Interviewer: The target is dihydroneopterin aldolase from Pandoravirus: MTGQLTVGFQDLVVDCIIGINPSERTTPQPLLIDVRVTMRPAARRATPAPLSGASRHHGQQEEEKSIEKEDDTKSGIIANYSDLAACCRTLALDGQCGLLETLARRMGDKILGDYAPDAVTVYVRLRKPRALRDAVATVEYTATA

The starting design is a 63-residue minibinder: VKTERERRLERIARELLELMQREDPGLRIKARYAEEDEDGFLIFYYENVETGRPGRLRTRVVR

This is the structural model for those sequences.
């Protein structure tokens, strides 16, 4: 275990337009969405020594880069599952895609971009449980930054 | 020397790429390799030309 964090969810259901058959273009159907994002190890986010040489930030010097400000932020660099789910729901509803492969790629690429540079790998699986009589239509997409 | 199975898989992967590009006309990816896993899924590996990122799709191709 190298300290990497994986965040995600499974079995998110979105009723959306997806599929190339004529009936699929007008009637929403359930789409099951699973996502996992692997983030860089959190160890390097340990609080830097709070010291500070704060130096006086103006300095222009060069600031020295070692100046850390306190917390400017909450920028949660780590993805959380609620934001990931909202992103995927929006892409599924807005996309009205024909191919599951297109939607899976769009989701994975969007997630890698939104969480760059900390996201290392994304995995998306899409399933249409009602689309085929003899099987569940399934696509999986993996991408690495 | 490629086998007939390898040629078939490459053809199927190219057809999938063409369909994806019709949905996303700006999509620029370069096919790298295709194989079939033991459950019969096509595994299509590609590189996004604009970002350099490798991508991998696993999908069941309906015959």
């Amino acid at each position: 275990m190298t300290g990497q964090l994986t965040v995600g969810f499974q079995d998110l259901v979105v009723d959306c337009i997806i599929g190339i058959n004529p009936s699929e273009r007008t009637t929403p159907q359930p789409l099951l969405i699973d996502v996992r994002v692997t983030m860089r190890p959190a160890a390097r986010r340990a609080t830097p020594a709070p010291l500070s040489g704060a130096s006086r930030h103006h300095g222009q010097q060069e600031e020295e880069k070692s100046i850390e400000k306190e917390d400017d932020t909450k920028s949660g660099i780590i993805a959380n599952y609620s934001d990931l789910a909202a992103c995927c729901r929006t892409l599924a509803l807005d996309g009205q895609c024909g191919l599951l492969e297109t939607l899976a790629r769009r989701m994975g690429d969007k997630i890698l971009g939104d969480y760059a540079p900390d996201a290392v790998t994304v995995y998306v699986r899409l399933r249409k449980p009602r689309a085929l009589r003899d099987a569940v239509a399934t696509v999986e997409y993996t991408a690495t930054a | 020397v490629k086998t007939e199975r390898e040629r078939r898989l490459e053809r199927i992967a190219r057809e999938l790429l063409e369909l994806m590009q019709r949905e996303d006309p700006g999509l620029r990816i370069k096919a790298r390799y295709a194989e079939e896993d033991e459950d019969g899924f096509l595994i299509f590996y590609y590189e996004n030309v604009e970002t350099g990122r490798p991508g991998r799709l696993r999908t069941r191709v309906v015959r």

How does it sit?

Designer: None of these binders has been made or assayed; structures and outcomes alike are predictions. The binder's third strand pairs with a target strand, with backbone hydrogen bonds from P54, R56 and R58 to target T144, T142 and E140. On the binder's first helix, L16 and M20 rest against target E101, and E23 reaches target G98, L99 and T102. In the following loop, D24 forms salt bridges with target R105 and R106. This design is our first reference.

Interviewer: Does R56T improve binding to the target?

Designer: No, it's predicted to be roughly neutral, so the reference stands. This third-strand residue bonds to target T142 through its backbone, which threonine does just as arginine does.

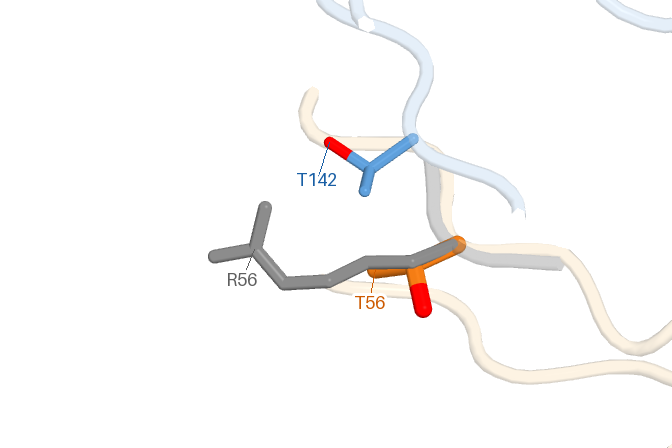
R56T beside target T142, with the old side chain gray, the new one orange and the target's residues blue. Here and below, any dashes link polar atoms that lie close in one sampled model; some don't hold up in repeat predictions, and the text doesn't count them.

Interviewer: Is it true that R60N would leave binding unaffected?

Designer: No, predicted binding rises. In the loop after the third strand, arginine only grazes target T138. Asparagine lies against it, pairs backbones with it, and hydrogen-bonds to the main chain of target V136 and T138. Its short amide seems well sized for that close approach. Binder F41 and V61 also gain contact with target T138 and A137, respectively. This candidate becomes the reference.

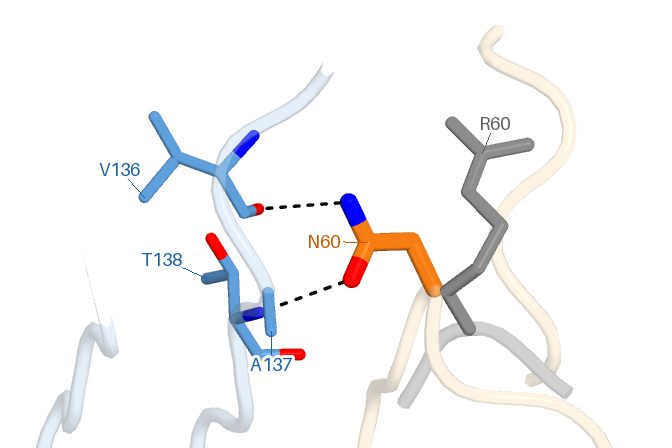
R60N with target V136, A137 and T138.

Interviewer: Does F41L with R56A make the binder less effective?

Designer: Yes, far less effective in the prediction, so neither is kept. On the second strand, leucine loses the phenylalanine's contact with target T138, while A56 retains the backbone bond to target T142. Losing the ring may matter, as may alanine's weaker preference for strands, but the two effects can't be separated.

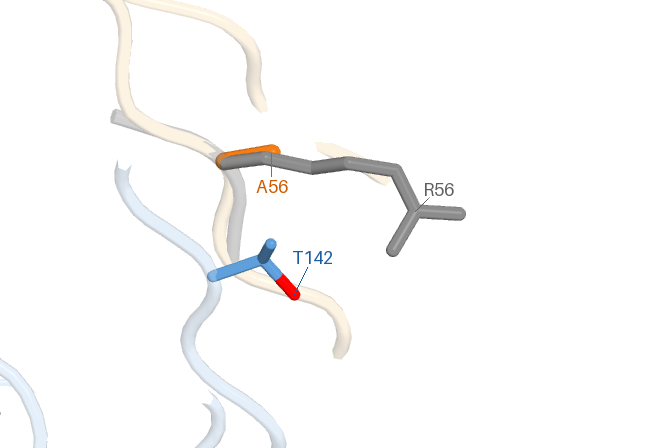
R56A with target T142.

Interviewer: Is T59S worth synthesizing if I want tighter binding?

Designer: Probably not; computed binding looks unchanged, and T59 stays. Both side chains offer a hydroxyl from the third strand to target E101, so threonine's extra methyl appears dispensable.

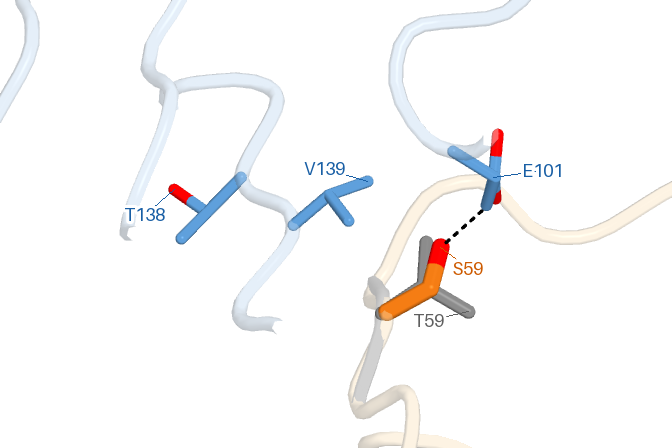
T59S with target E101, T138 and V139.

Interviewer: Is L19F with R58Y predicted to improve on the reference?

Designer: No, it's a large step backward. Helix position 19 touches target L99 with either side chain. Tyrosine at 58 keeps the backbone bond and packing with target E140 but, being uncharged, gives up the salt bridge. Binder F41 also loses target T138. The missing charge is a plausible cause, though the bulkier F19 could contribute.

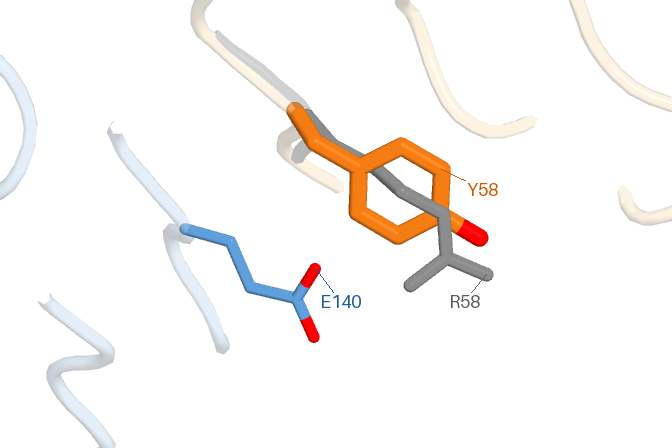
R58Y with target E140.

Interviewer: Suppose I claim R53D binds better than the reference. Agree or disagree?

Designer: Disagree; it's modelled as about equal, so R53 remains. Arginine, early in the third strand, lies against target L112, A143 and T144, whereas aspartate meets target A145. Binder P54 and T59 gain hydrogen bonds to the target backbone, perhaps offsetting the lost packing.

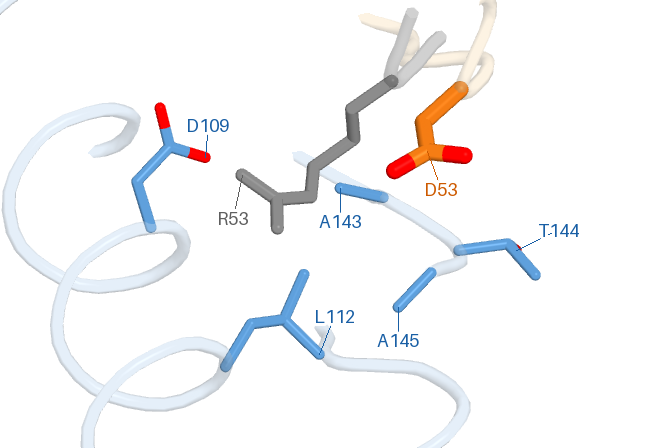
R53D with target L112, A143, T144 and A145.

Interviewer: Does L27Q with R58K improve binding?

Designer: No, it makes predicted binding worse. The loop leucine leans on target R105, which glutamine hardly reaches. Lysine at 58 keeps the positive charge and backbone bond, yet loses the salt bridge to target E140, possibly because it lacks arginine's reach and broad, forked tip. Either mutation could be responsible, and neither is carried forward.

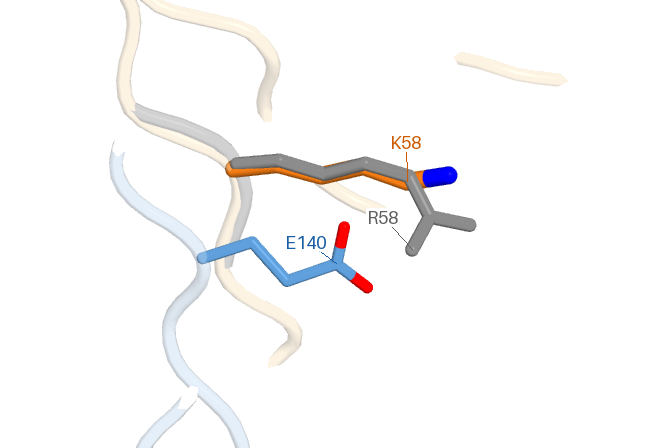
R58K with target E140.

Interviewer: Would G55S with T59S leave binding unaffected?

Designer: No, binding is expected to rise. Glycine at 55, in the third strand, scarcely meets the target, while serine nestles against target Y141 and A143. S59 keeps the hydrogen bond to target E101. Binder P54 gains a backbone bond to target T144, although binder Y46 lets go of target Y141. Since T59S alone is neutral, G55S likely drives the gain, perhaps by filling a gap and steadying the strand. Both mutations enter the new reference.

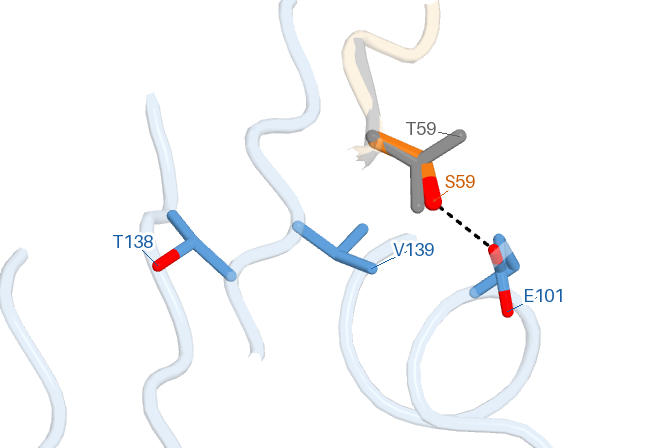
T59S with target E101, T138 and V139.

Interviewer: Does E23D make the binder less effective?

Designer: No, it's predicted to be about equally effective, and E23 stays. The shorter acid still reaches from the helix to hydrogen-bond with target T102, but loses the bonds to target G98, L99 and R106. Those appear expendable in this setting.

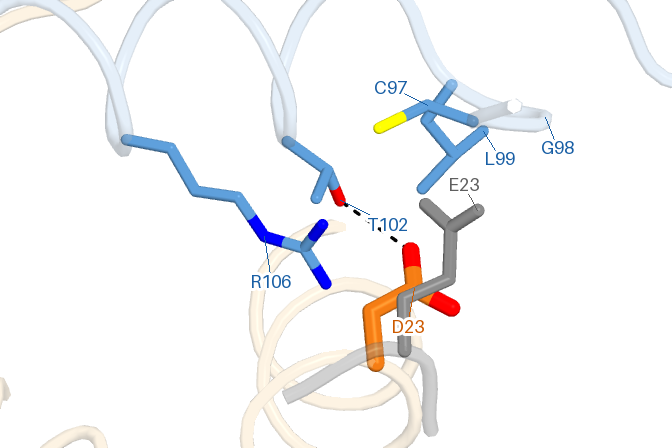
E23D with target G98, L99, T102 and R106.

Interviewer: Is E23M with F41P worth making for tighter binding?

Designer: No, it's expected to bind far worse. The binder has no reliable placement, so there are no new contacts to interpret. Methionine can't reproduce glutamate's hydrogen bonds around target T102. Proline removes the ring that meets target T138 and may disrupt the binder's second strand.

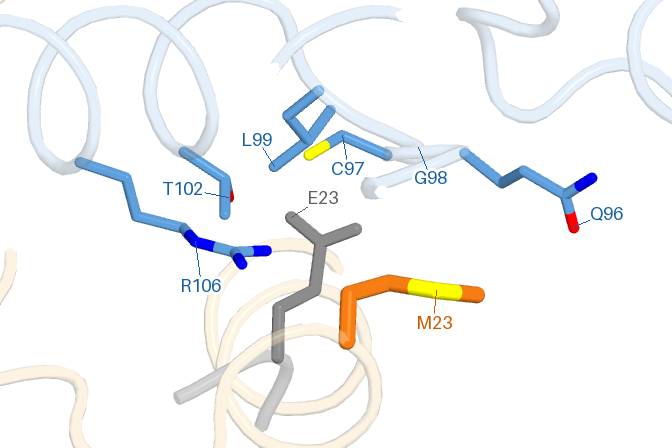
E23M with target G98, L99, T102 and R106.

Interviewer: Is E23D with V61I predicted to be an improvement?

Designer: No, a step backward. D23 again holds only target T102. In the binder's terminal loop, valine rests on target A137, while isoleucine here finds no lasting contact, and binder N60 loses A137 too. E23D alone is neutral, which points to V61I or to the combination. The reference is unchanged.

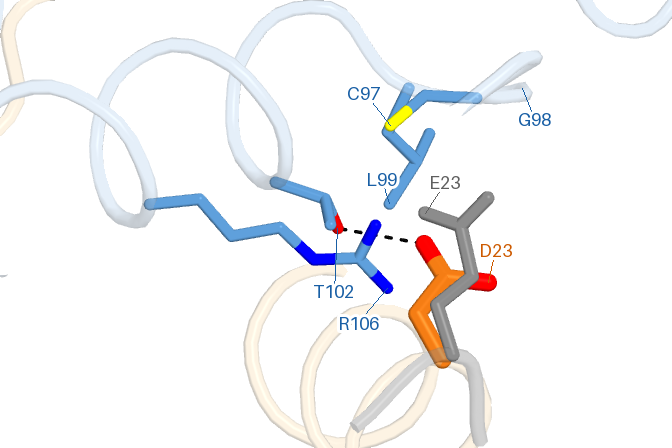
E23D with target G98, L99, T102 and R106.

Interviewer: My claim is that R56T, made on the current reference, binds better. Do you agree?

Designer: I disagree; the prediction is again about equal, so arginine stays. The backbone bond to target T142 survives the swap, as it does in the starting design.

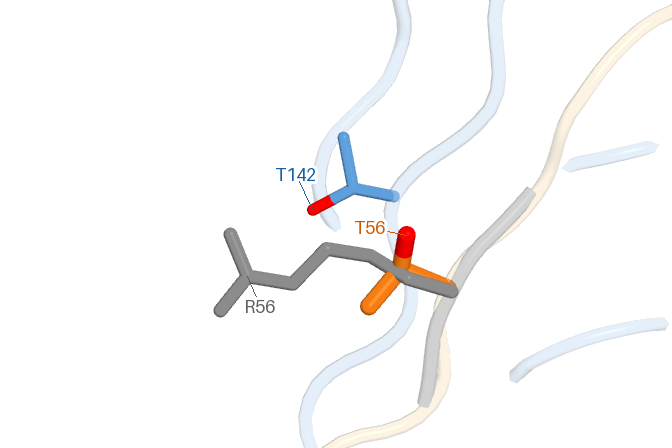
R56T with target T142.

Interviewer: Does R56Y with R58K improve binding?

Designer: No, modelled binding gets worse. Tyrosine keeps the backbone bond and adds packing against target T142, but lysine again fails to form the salt bridge with target E140. That recurring loss makes R58K the likelier cause, without clearing the tyrosine.

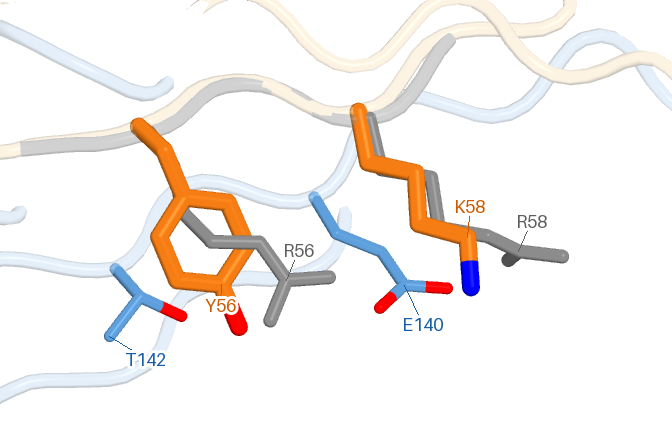
R56Y and R58K with target E140 and T142.

Interviewer: Is it true that N60L would make no difference?

Designer: No, predicted binding drops, so N60 stays. Leucine merely brushes target T138, the hydrogen bonds to target V136 and T138 vanish, and binder V61 slips off target A137. Leucine is close to asparagine in size, so this site seems to need a polar group as well as a short side chain.

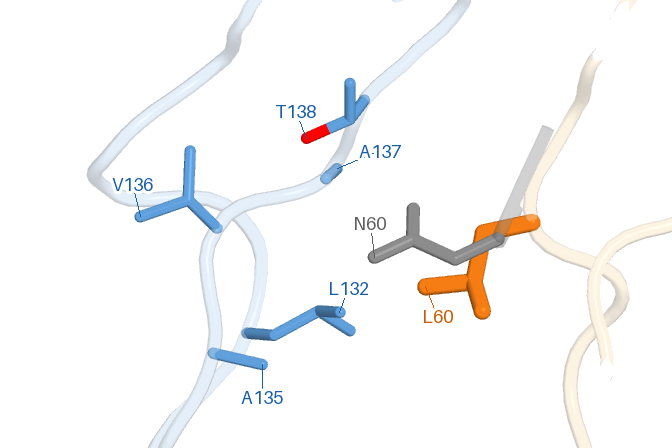
N60L with target V136, A137 and T138.

Interviewer: Does L27I with R58E make the binder less effective?

Designer: Yes, less effective by the prediction. Isoleucine preserves the contact with target R105. Glutamate at 58 keeps the backbone bond but puts a negative charge beside target E140, in place of a salt bridge. Repulsion is a natural explanation, though this candidate doesn't isolate it.

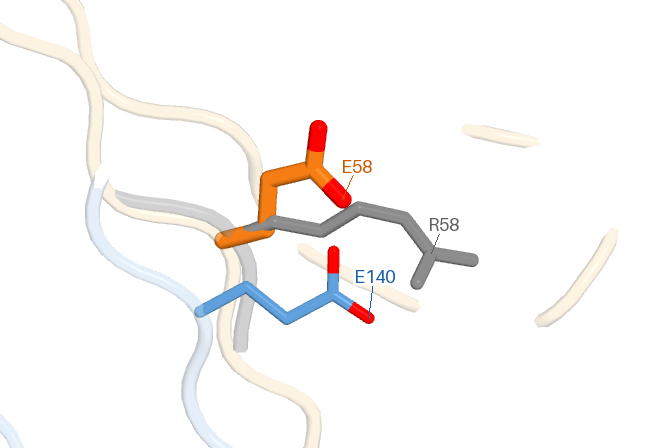
R58E with target E140.

Interviewer: Would L16H with D24H be worth synthesizing for tighter binding?

Designer: No, its computed binding is far worse, with no dependable bound arrangement. In the reference, L16 lies against target E101 and D24 pairs with target R105 and R106. Histidine is more polar than leucine and lacks aspartate's negative charge, so either replacement could unsettle that patch.

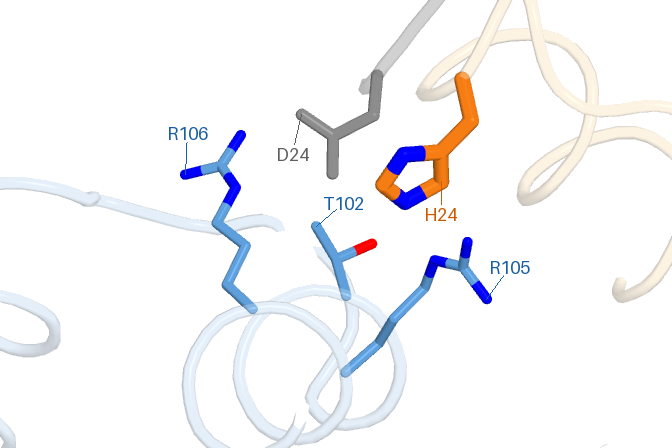
D24H with target T102, R105 and R106.

Interviewer: Is E23H with F41Q predicted to improve on the reference?

Designer: No, it's a large step backward, and the binder's position is again too uncertain to read contacts from. The pair removes the acid near target T102 and the aromatic ring on target T138. Glutamine is normally tolerated in strands, so proline's backbone effects needn't be the whole story when these two positions change.

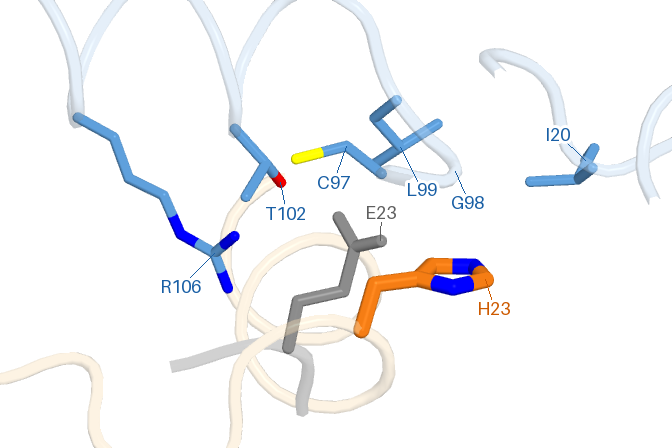
E23H with target G98, L99, T102 and R106.

Interviewer: I claim V61I alone is a better binder than the reference. Agree or disagree?

Designer: Disagree; it's predicted to be about equal, and V61 stays. Isoleucine keeps target A137 and also reaches target L100, while binder S55 loses target A143. So V61I and E23D are each tolerated alone but unfavorable together, and the contacts don't make clear why.

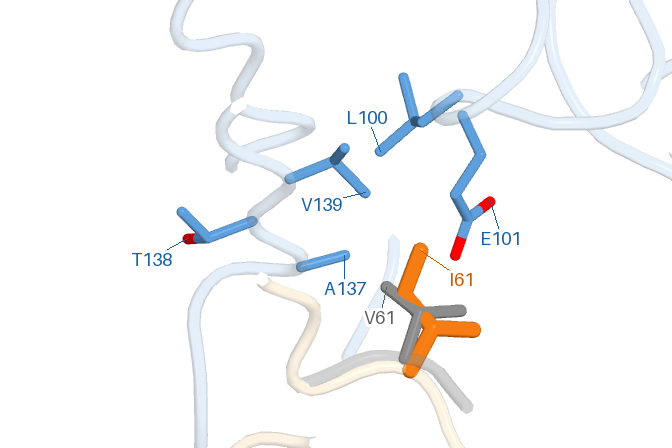
V61I with target L100 and A137.

Interviewer: Which design comes out best overall?

Designer: The one carrying G55S, T59S and R60N. It's predicted to bind far better than the start, with a confidently modelled interface. Its sequence is: VKTERERRLERIARELLELMQREDPGLRIKARYAEEDEDGFLIFYYENVETGRPSRLRSNVVR

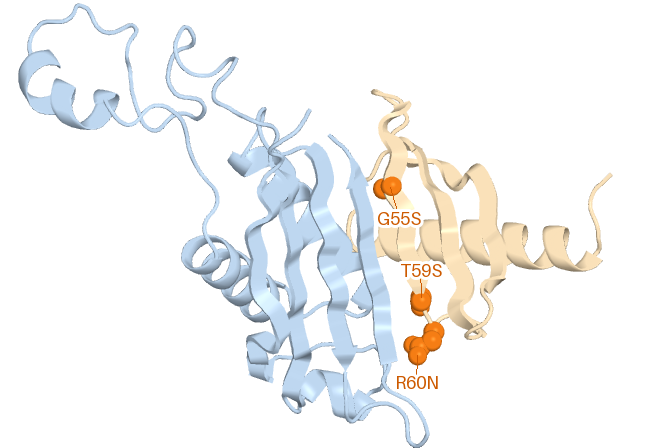
The whole final complex, with the target pale blue, the binder pale orange and the side chains that differ from the start as orange spheres.

Interviewer: What does this target want from a binder?

Designer: The predictions favor a strand and adjoining loop that pair along target T138 to T144. On the binder, they favor asparagine at 60 to bond with the target backbone, a small side chain such as serine at 55 against target Y141 and A143, and arginine at 58 facing target E140. Either serine or threonine at 59 serves target E101, and positions 53, 56 and 61 tolerate the single swaps tried.

Beside the strand, they favor keeping an acid at binder 23 for target T102, aspartate at 24 for target R105 and R106, and hydrophobic side chains at 16, 27 and 41. The case for these, and for R58, rests on paired mutations, so it is less certain.

They disfavor arginine or leucine at 60, replacing R58 even with lysine, and stripping out the acids together with the hydrophobic contacts. They also warn against assuming that two neutral mutations stay neutral when combined.